Reshaping a Nanobody Against a Glycosyltransferase

A tryptophan on a short helix marks the site considered here, amid tyrosines, aliphatic side chains and glutamates. The target was a glycosyltransferase family 2 protein from Enterococcus innesii, possibly a single domain, and the binder was a nanobody. Every structure and binding effect below came from computation rather than experiment.

Target sequence: MNKIAIVVLNYENYWDTIECLISLLEQKECNIEIIVIDNGSKNESIDYLKEFSDYPNITIISSPENLGFSQGNNIGIHYAIETLKIKKVFVLNNDTIIDDEFFFES

Starting nanobody: QVQLVESGGGLVQAGGSLRLSCAASGSISSVKLRGWYRQAPGKQRELVATIFKSGAAEYADSVKGRFTISRDNAKNTVYLQMNSLKPEDTAVYYCRHVSLSGRNADTYWGQGTQVTVSS

Folding the sequences together gives this model.
């Protein structure tokens, strides 16, 4: 099986992130691992994102500070490559909704 | 096959209240969150309120302080108490249940109930 890793960066707009996650999990024909990086949010983000922490193909990683877009996403990319050993890694904005008519090419 | 059935919509004067209910006609296991969305003519569907199984809830800014979402996990039912209604709240209201099971999510939508707020 060829796994794909999807990295989603969250900074305080956790509802956008949750809708993004749900749309990804509705992709039944893809072997997807989802890595959510909470990039130092000061609101309830981590509490709401942790509602998904027991889901088997979602990983939630918190940074204590907002590291910006590139460094925040690099945490997820590194985890996908080094820990999960996944070769195909995609970065999504947290306001992205994936459906059958929408796809990214790497 | 599961169907979601909304009730409680209708015509109401501005300043009035309505209580929406949405129940599943069958069994849905592993429901993680329930919510209400609305769509006015010519507009995109928008979130009104959502509630996790845990009870944690989120509201659109436009309804905060006026609307209250609640749920009954045992009955697979979600409610929306709508107070201080405004003409801008006029829309078709849809309930949503999201189950998360195994590696996948499934979203269930109701058929919608019309809410009309007259000035």
């Amino acid at each position: 099986m060829n796994k794909i890793a999807i990295v989603v960066l969250n900074y305080e707009n956790y509802w956008d992130t949750i809708e993004c996650l749900i749309s990804l999990l509705e992709q039944k024909e893809c072997n997807i691992e989802i890595i959510v990086i909470d990039n130092g949010s000061k609101n309830e983000s981590i509490d709401y994102l942790k509602e998904f922490s027991d889901y088997p193909n979602i990983t939630i990683i918190s940074s204590p500070e907002n590291l910006g877009f590139s460094q925040g996403n690099n945490i997820g990319i590194h985890y996908a490559i080094e820990t999960l050993k996944i070769k195909k890694v995609f970065v999504l904005n947290n306001d992205t909704i994936i459906d059958d008519e929408f796809f990214f090419e790497s | 096959q599961v169907q979601l059935v909304e009730s409680g919509g209708g015509l109401v004067q501005a300043g009035g209240s309505l209580r929406l209910s949405c129940a599943a006609s069958g069994s849905i296991s592993s429901v993680k969150l329930r919510g209400w969305y609305r769509q006015a003519p010519g507009k995109q569907r928008e979130l009104v309120a959502t509630i996790f199984k845990s009870g944690a809830a989120e509201y659109a800014d436009s309804v905060k302080g006026r609307f209250t979402i609640s749920r009954d996990n045992a009955k697979n039912t979600v409610y929306l108490q709508m107070n201080s209604l405004k003409p801008e709240d006029t829309a078709v209201y849809y309930c949503r249940h999201v189950s998360l099971s195994g590696r996948n999510a499934d979203t269930y939508w109701g058929q919608g109930t019309q809410v009309t707020v007259s000035s």

Numbering runs sequentially along each chain, not by an antibody scheme. Each mutant was made from, and compared with, the best nanobody so far, called the template.

The first mutant, Ala105Pro, ranked far worse. In CDR3, Ala105 had rested against target Leu25 and made backbone hydrogen bonds with Leu25 and Lys28. Proline lacks an amide hydrogen and restricts the backbone, which may explain why no reliable pose emerged.

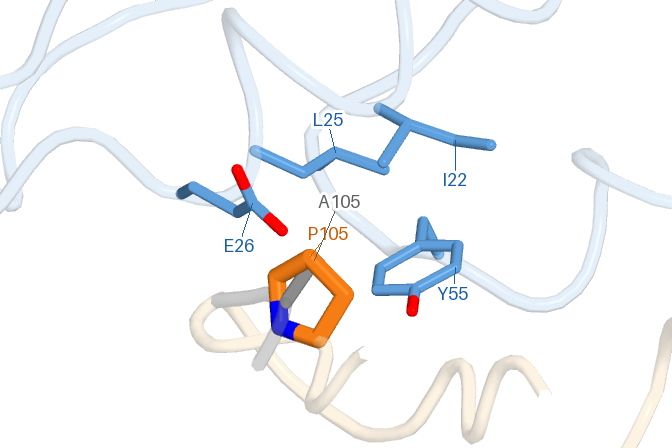
Ala105Pro near target Leu25 and Glu26, with the old side chain gray, the new one orange and target residues blue. Here and below, any dashes link polar atoms that lie close in one sampled model; the discussion ignores those that don't recur across predictions.

Leu100Ala came out ahead in the prediction. The CDR3 leucine had lain against target Leu25, Phe52 and Tyr55, whereas alanine only grazed Tyr55. Binder Lys32, in CDR1, now reached the two aromatic rings and switched its salt bridge from target Glu51 to Asp54, perhaps using the vacated room. This mutant became the template.

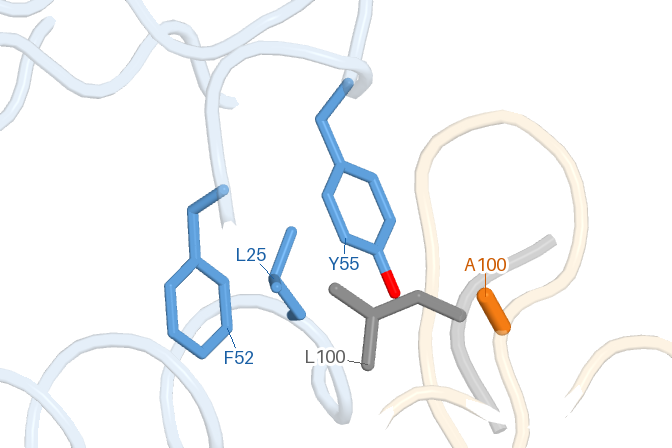
Leu100Ala beside target Leu25, Phe52 and Tyr55.

Arg96His with Ser99Asp, both in CDR3, was disfavored by the calculation. Arginine's salt bridge to target Glu19 gave way to a histidine hydrogen bond with Glu26, and position 99 lost its faint contact with target Tyr55. The pose shifted, breaking the bond from binder Tyr37 to Glu19. A more negative loop probably suited this acidic surface poorly.

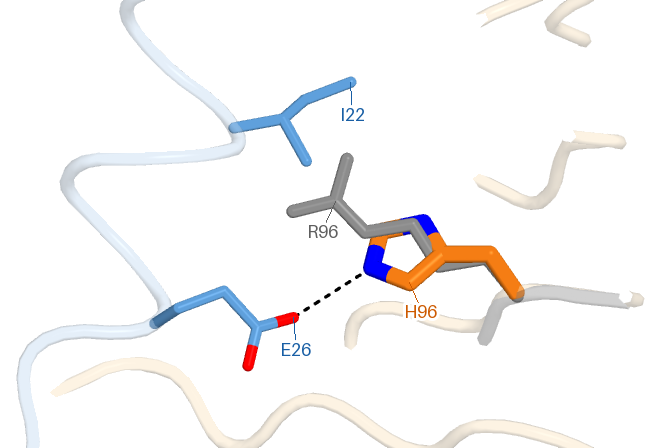
Arg96His near target Ile22 and Glu26, with the old binder laid onto the new pose.

The CDR3 combination of Arg96Tyr, Gly102Val and Arg103Leu fell far behind in the prediction. Tyr96 met target Ile22 but gave up the Glu19 salt bridge, and Val102 merely brushed target Pro56. Leu103 kept none of arginine's links to target Asn31, Glu33 and Asn57. The pose moved again, plausibly because two charged anchors were gone.

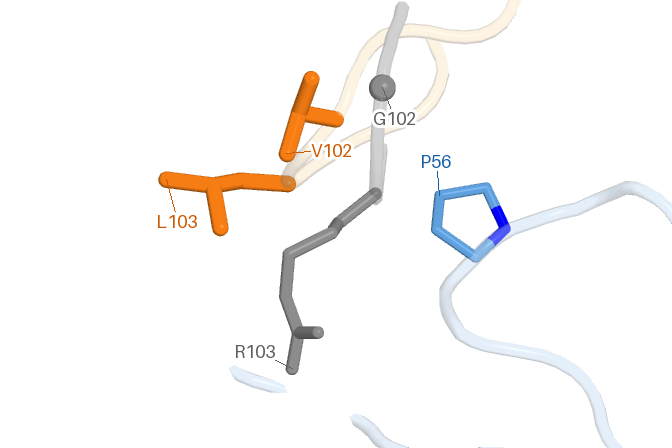
Arg103Leu and Gly102Val near target Pro56, with the old binder laid onto the new pose.

Leu33Pro, Ala56Pro and Asp106Asn together were predicted to be strongly deleterious. Pro33 in CDR1 retained only a light touch on target Ile22, while Pro56 in CDR2 settled against target Tyr48. The salt bridge from position 106 to target Lys28 became a hydrogen bond. Either the lost charge or the backbone constraints could have been responsible.

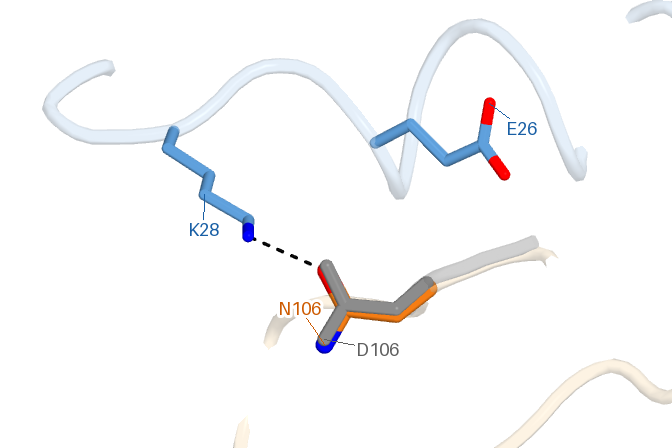
Asp106Asn beside target Glu26 and Lys28.

Lys32Trp with Asn104Ile ranked far worse, and no dependable pose was found. Tryptophan could not reproduce the lysine's salt bridge to target Asp54, nor isoleucine the CDR3 asparagine's hydrogen bond to the backbone of target Leu25. Their separate costs remained unknown.

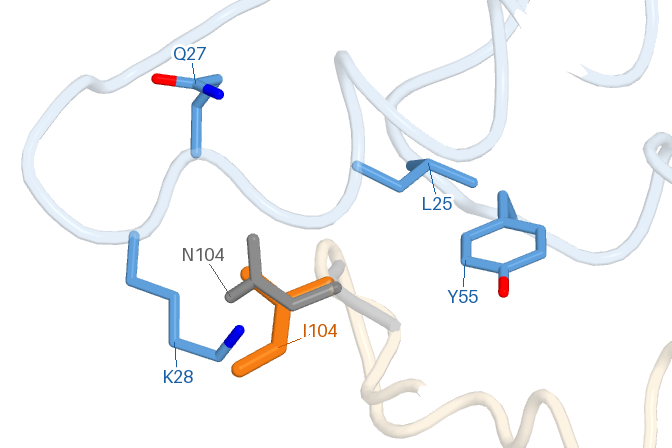
Asn104Ile among target Leu25, Gln27, Lys28 and Tyr55.

Ala57Leu with Ala105Met was predicted to be about neutral. Leu57 in CDR2 preserved the backbone hydrogen bond to target Tyr48. Met105 kept alanine's backbone bonds and extended its packing from target Leu25 to Ile22, Phe52 and Tyr55. Binder Val98 and Lys32 lost their hold on Ile22 and Tyr55, respectively, so methionine may simply have displaced its neighbors. The template was retained.

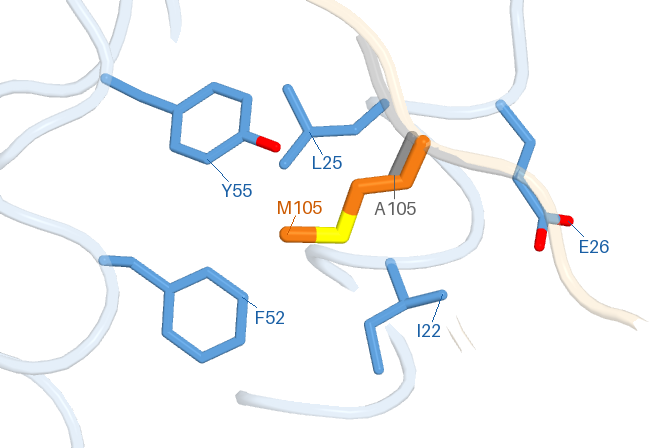
Ala105Met among target Ile22, Leu25, Phe52 and Tyr55.

The calculation heavily disfavored the mutant carrying Phe52Tyr, Glu58Trp and Asp106Met, and gave it no trustworthy pose. In the template, binder Phe52 and Glu58, both in CDR2, covered the target's aromatic patch around Trp15 and Tyr48. Larger side chains may have crowded it, although the salt bridge to target Lys28 was also forfeited.

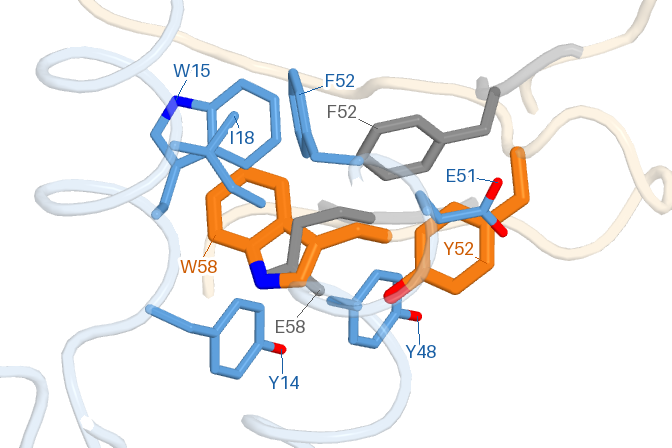
Phe52Tyr and Glu58Trp near target Tyr14, Trp15, Tyr48 and Phe52, with the mutant laid onto the earlier pose.

Thr107Arg alone was far inferior by the score. This CDR3 threonine had hydrogen-bonded to target Glu26 through both backbone and side chain. Arginine bonded to that residue's backbone and lay against target Lys28, and the pose shifted. A long cation beside a lysine was probably a poor substitute for a compact hydroxyl.

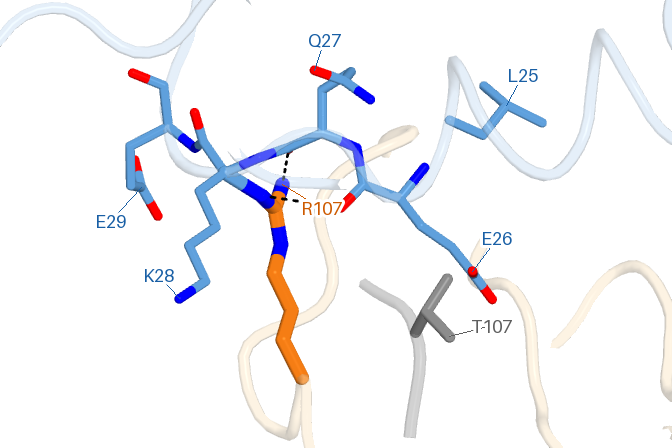
Thr107Arg near target Glu26 and Lys28, with the old binder laid onto the new pose.

Phe52Trp, Ala100Leu and Ser101Trp came out far behind in the prediction. Binder Trp52 exchanged contact with target Trp15 for Ile18, and Trp101 leaned on target Lys28. With leucine back against target Phe52 and Tyr55, binder Lys32 lost both rings and its bridge to target Asp54. This reinforced the idea that leucine competed with the lysine, though either tryptophan could have added to the penalty.

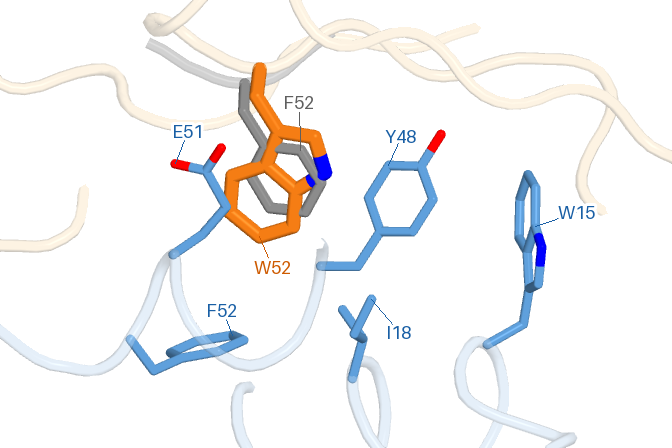
Phe52Trp among target Trp15, Ile18, Tyr48, Glu51 and Phe52.

Ala56Leu with Asn104Tyr was favored by the calculation. Leu56 packed against target Tyr48 and Glu51, which alanine had scarcely reached. Tyr104 gave up the bond to target Leu25 but maintained packing on target Lys28 and the backbone bond to target Tyr55. Fuller surface coverage may have helped, though neither change could be credited alone. Both entered the template.

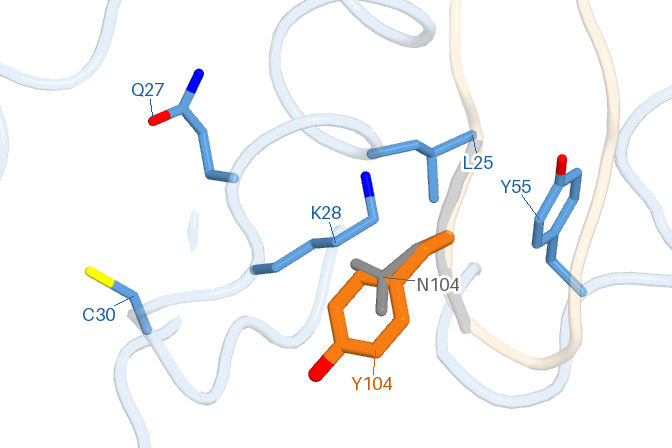
Asn104Tyr beside target Gln27, Lys28 and Tyr55.

Glu58Leu with Ala100Met ranked about level, leaving the template in place. Leu58 lost the hydrogen bond to target Tyr14 and lay against target Trp15 and Tyr48. Met100 filled in beside target Leu25, Phe52 and Tyr55, while binder Lys32 swapped its salt bridge from target Asp54 to Glu51. Gains and losses apparently canceled.

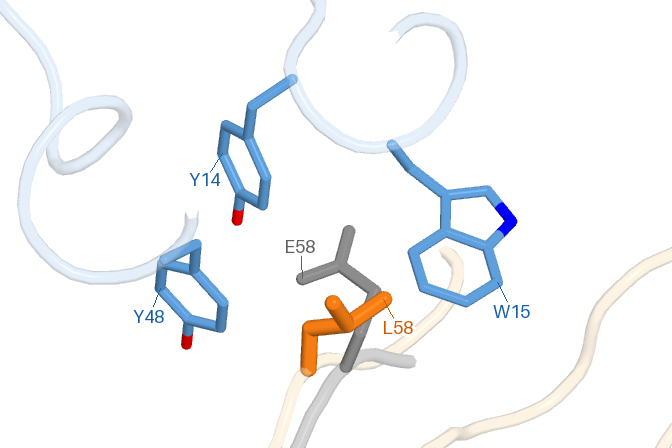
Glu58Leu beside target Tyr14, Trp15 and Tyr48.

Ala57Thr, Glu58Leu and Ala100Met together were predicted to be beneficial. Leu58 now spanned target Tyr14, Trp15 and Tyr48, and Met100 lay against target Asp54 and Tyr55 without breaking the salt bridge from binder Lys32. Only Thr57 distinguished this mutant from the preceding one, yet it made the same backbone bond to Tyr48 as alanine. Its benefit was presumably indirect, perhaps through the shape of CDR2. All three changes were carried forward.

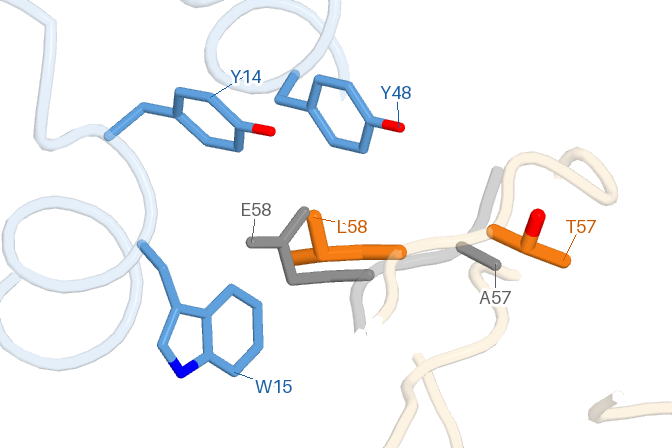
Glu58Leu and Ala57Thr near target Tyr14, Trp15 and Tyr48.

Leu33Gly, Tyr104Gly and Thr107Ser ranked worse. Ser107 conserved both bonds to target Glu26, but Gly33 lost leucine's light contacts and Gly104 no longer covered target Gln27 and Lys28. Binder Leu47, Thr50 and Leu58 all came away from target Trp15. Reduced packing and more flexible loops were plausible causes.

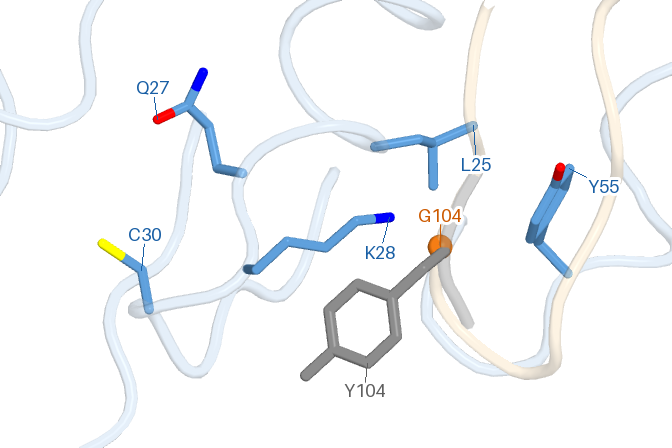
Tyr104Gly beside target Gln27, Lys28 and Tyr55.

The single change Phe52Asn was strongly disfavored by the calculation. The binder's ring had nestled against target Tyr48, Glu51 and Phe52, whereas asparagine hardly reached Glu51. A small polar amide presumably left this largely aromatic surface uncovered.

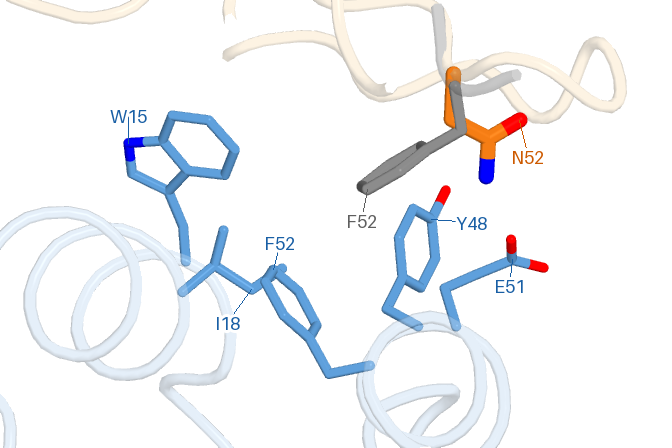
Phe52Asn among target Tyr48, Glu51 and Phe52.

Leu58Gln was inferior by the score. Glutamine restored a hydrogen bond to target Tyr14 but lost contact with target Trp15, and binder Lys32 again traded target Asp54 for Glu51. In this background, nonpolar coverage seemed worth more than the hydrogen bond.

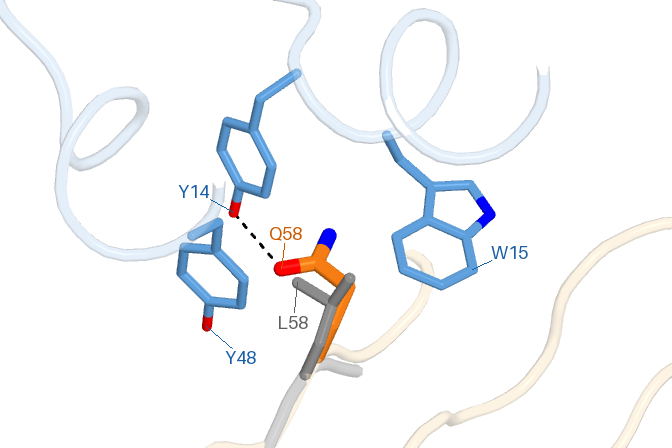
Leu58Gln beside target Tyr14, Trp15 and Tyr48.

The best design therefore differed from the start by Ala56Leu, Ala57Thr, Glu58Leu, Leu100Met and Asn104Tyr. It ranked far better than the original nanobody and had a confidently predicted interface.

Final nanobody: QVQLVESGGGLVQAGGSLRLSCAASGSISSVKLRGWYRQAPGKQRELVATIFKSGLTLYADSVKGRFTISRDNAKNTVYLQMNSLKPEDTAVYYCRHVSMSGRYADTYWGQGTQVTVSS

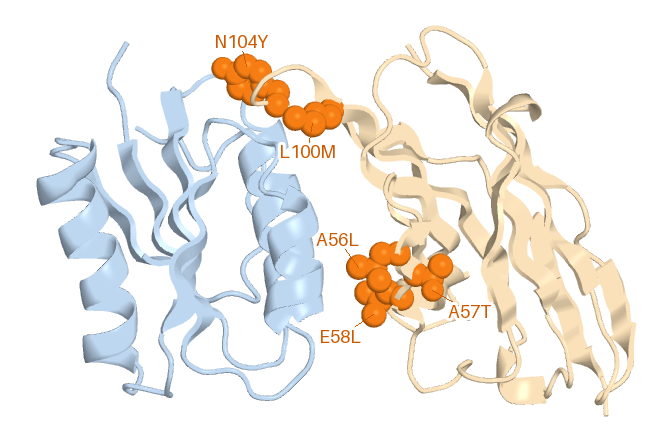
The final complex, with the target pale blue, the binder pale orange and the changed side chains as orange spheres.

Against this target, the predictions favored nonpolar coverage of the aromatic patch formed by Tyr14, Trp15, Tyr48 and Phe52, supplied by binder Phe52, Leu56 and Leu58, with threonine at 57. They also favored retaining the charge pairs: binder Lys32 with target Asp54, Arg96 with target Glu19, Arg103 with target Glu33 and Asp106 with target Lys28, although these were only removed alongside other changes. In CDR3, the preferred designs had alanine or methionine at 100, tyrosine at 104, a backbone free to hydrogen-bond at 105 and a small hydroxyl side chain at 107. The calculations argued against proline at 105, arginine at 107, asparagine at 52, glutamine at 58 and bulk at 100 that displaced binder Lys32.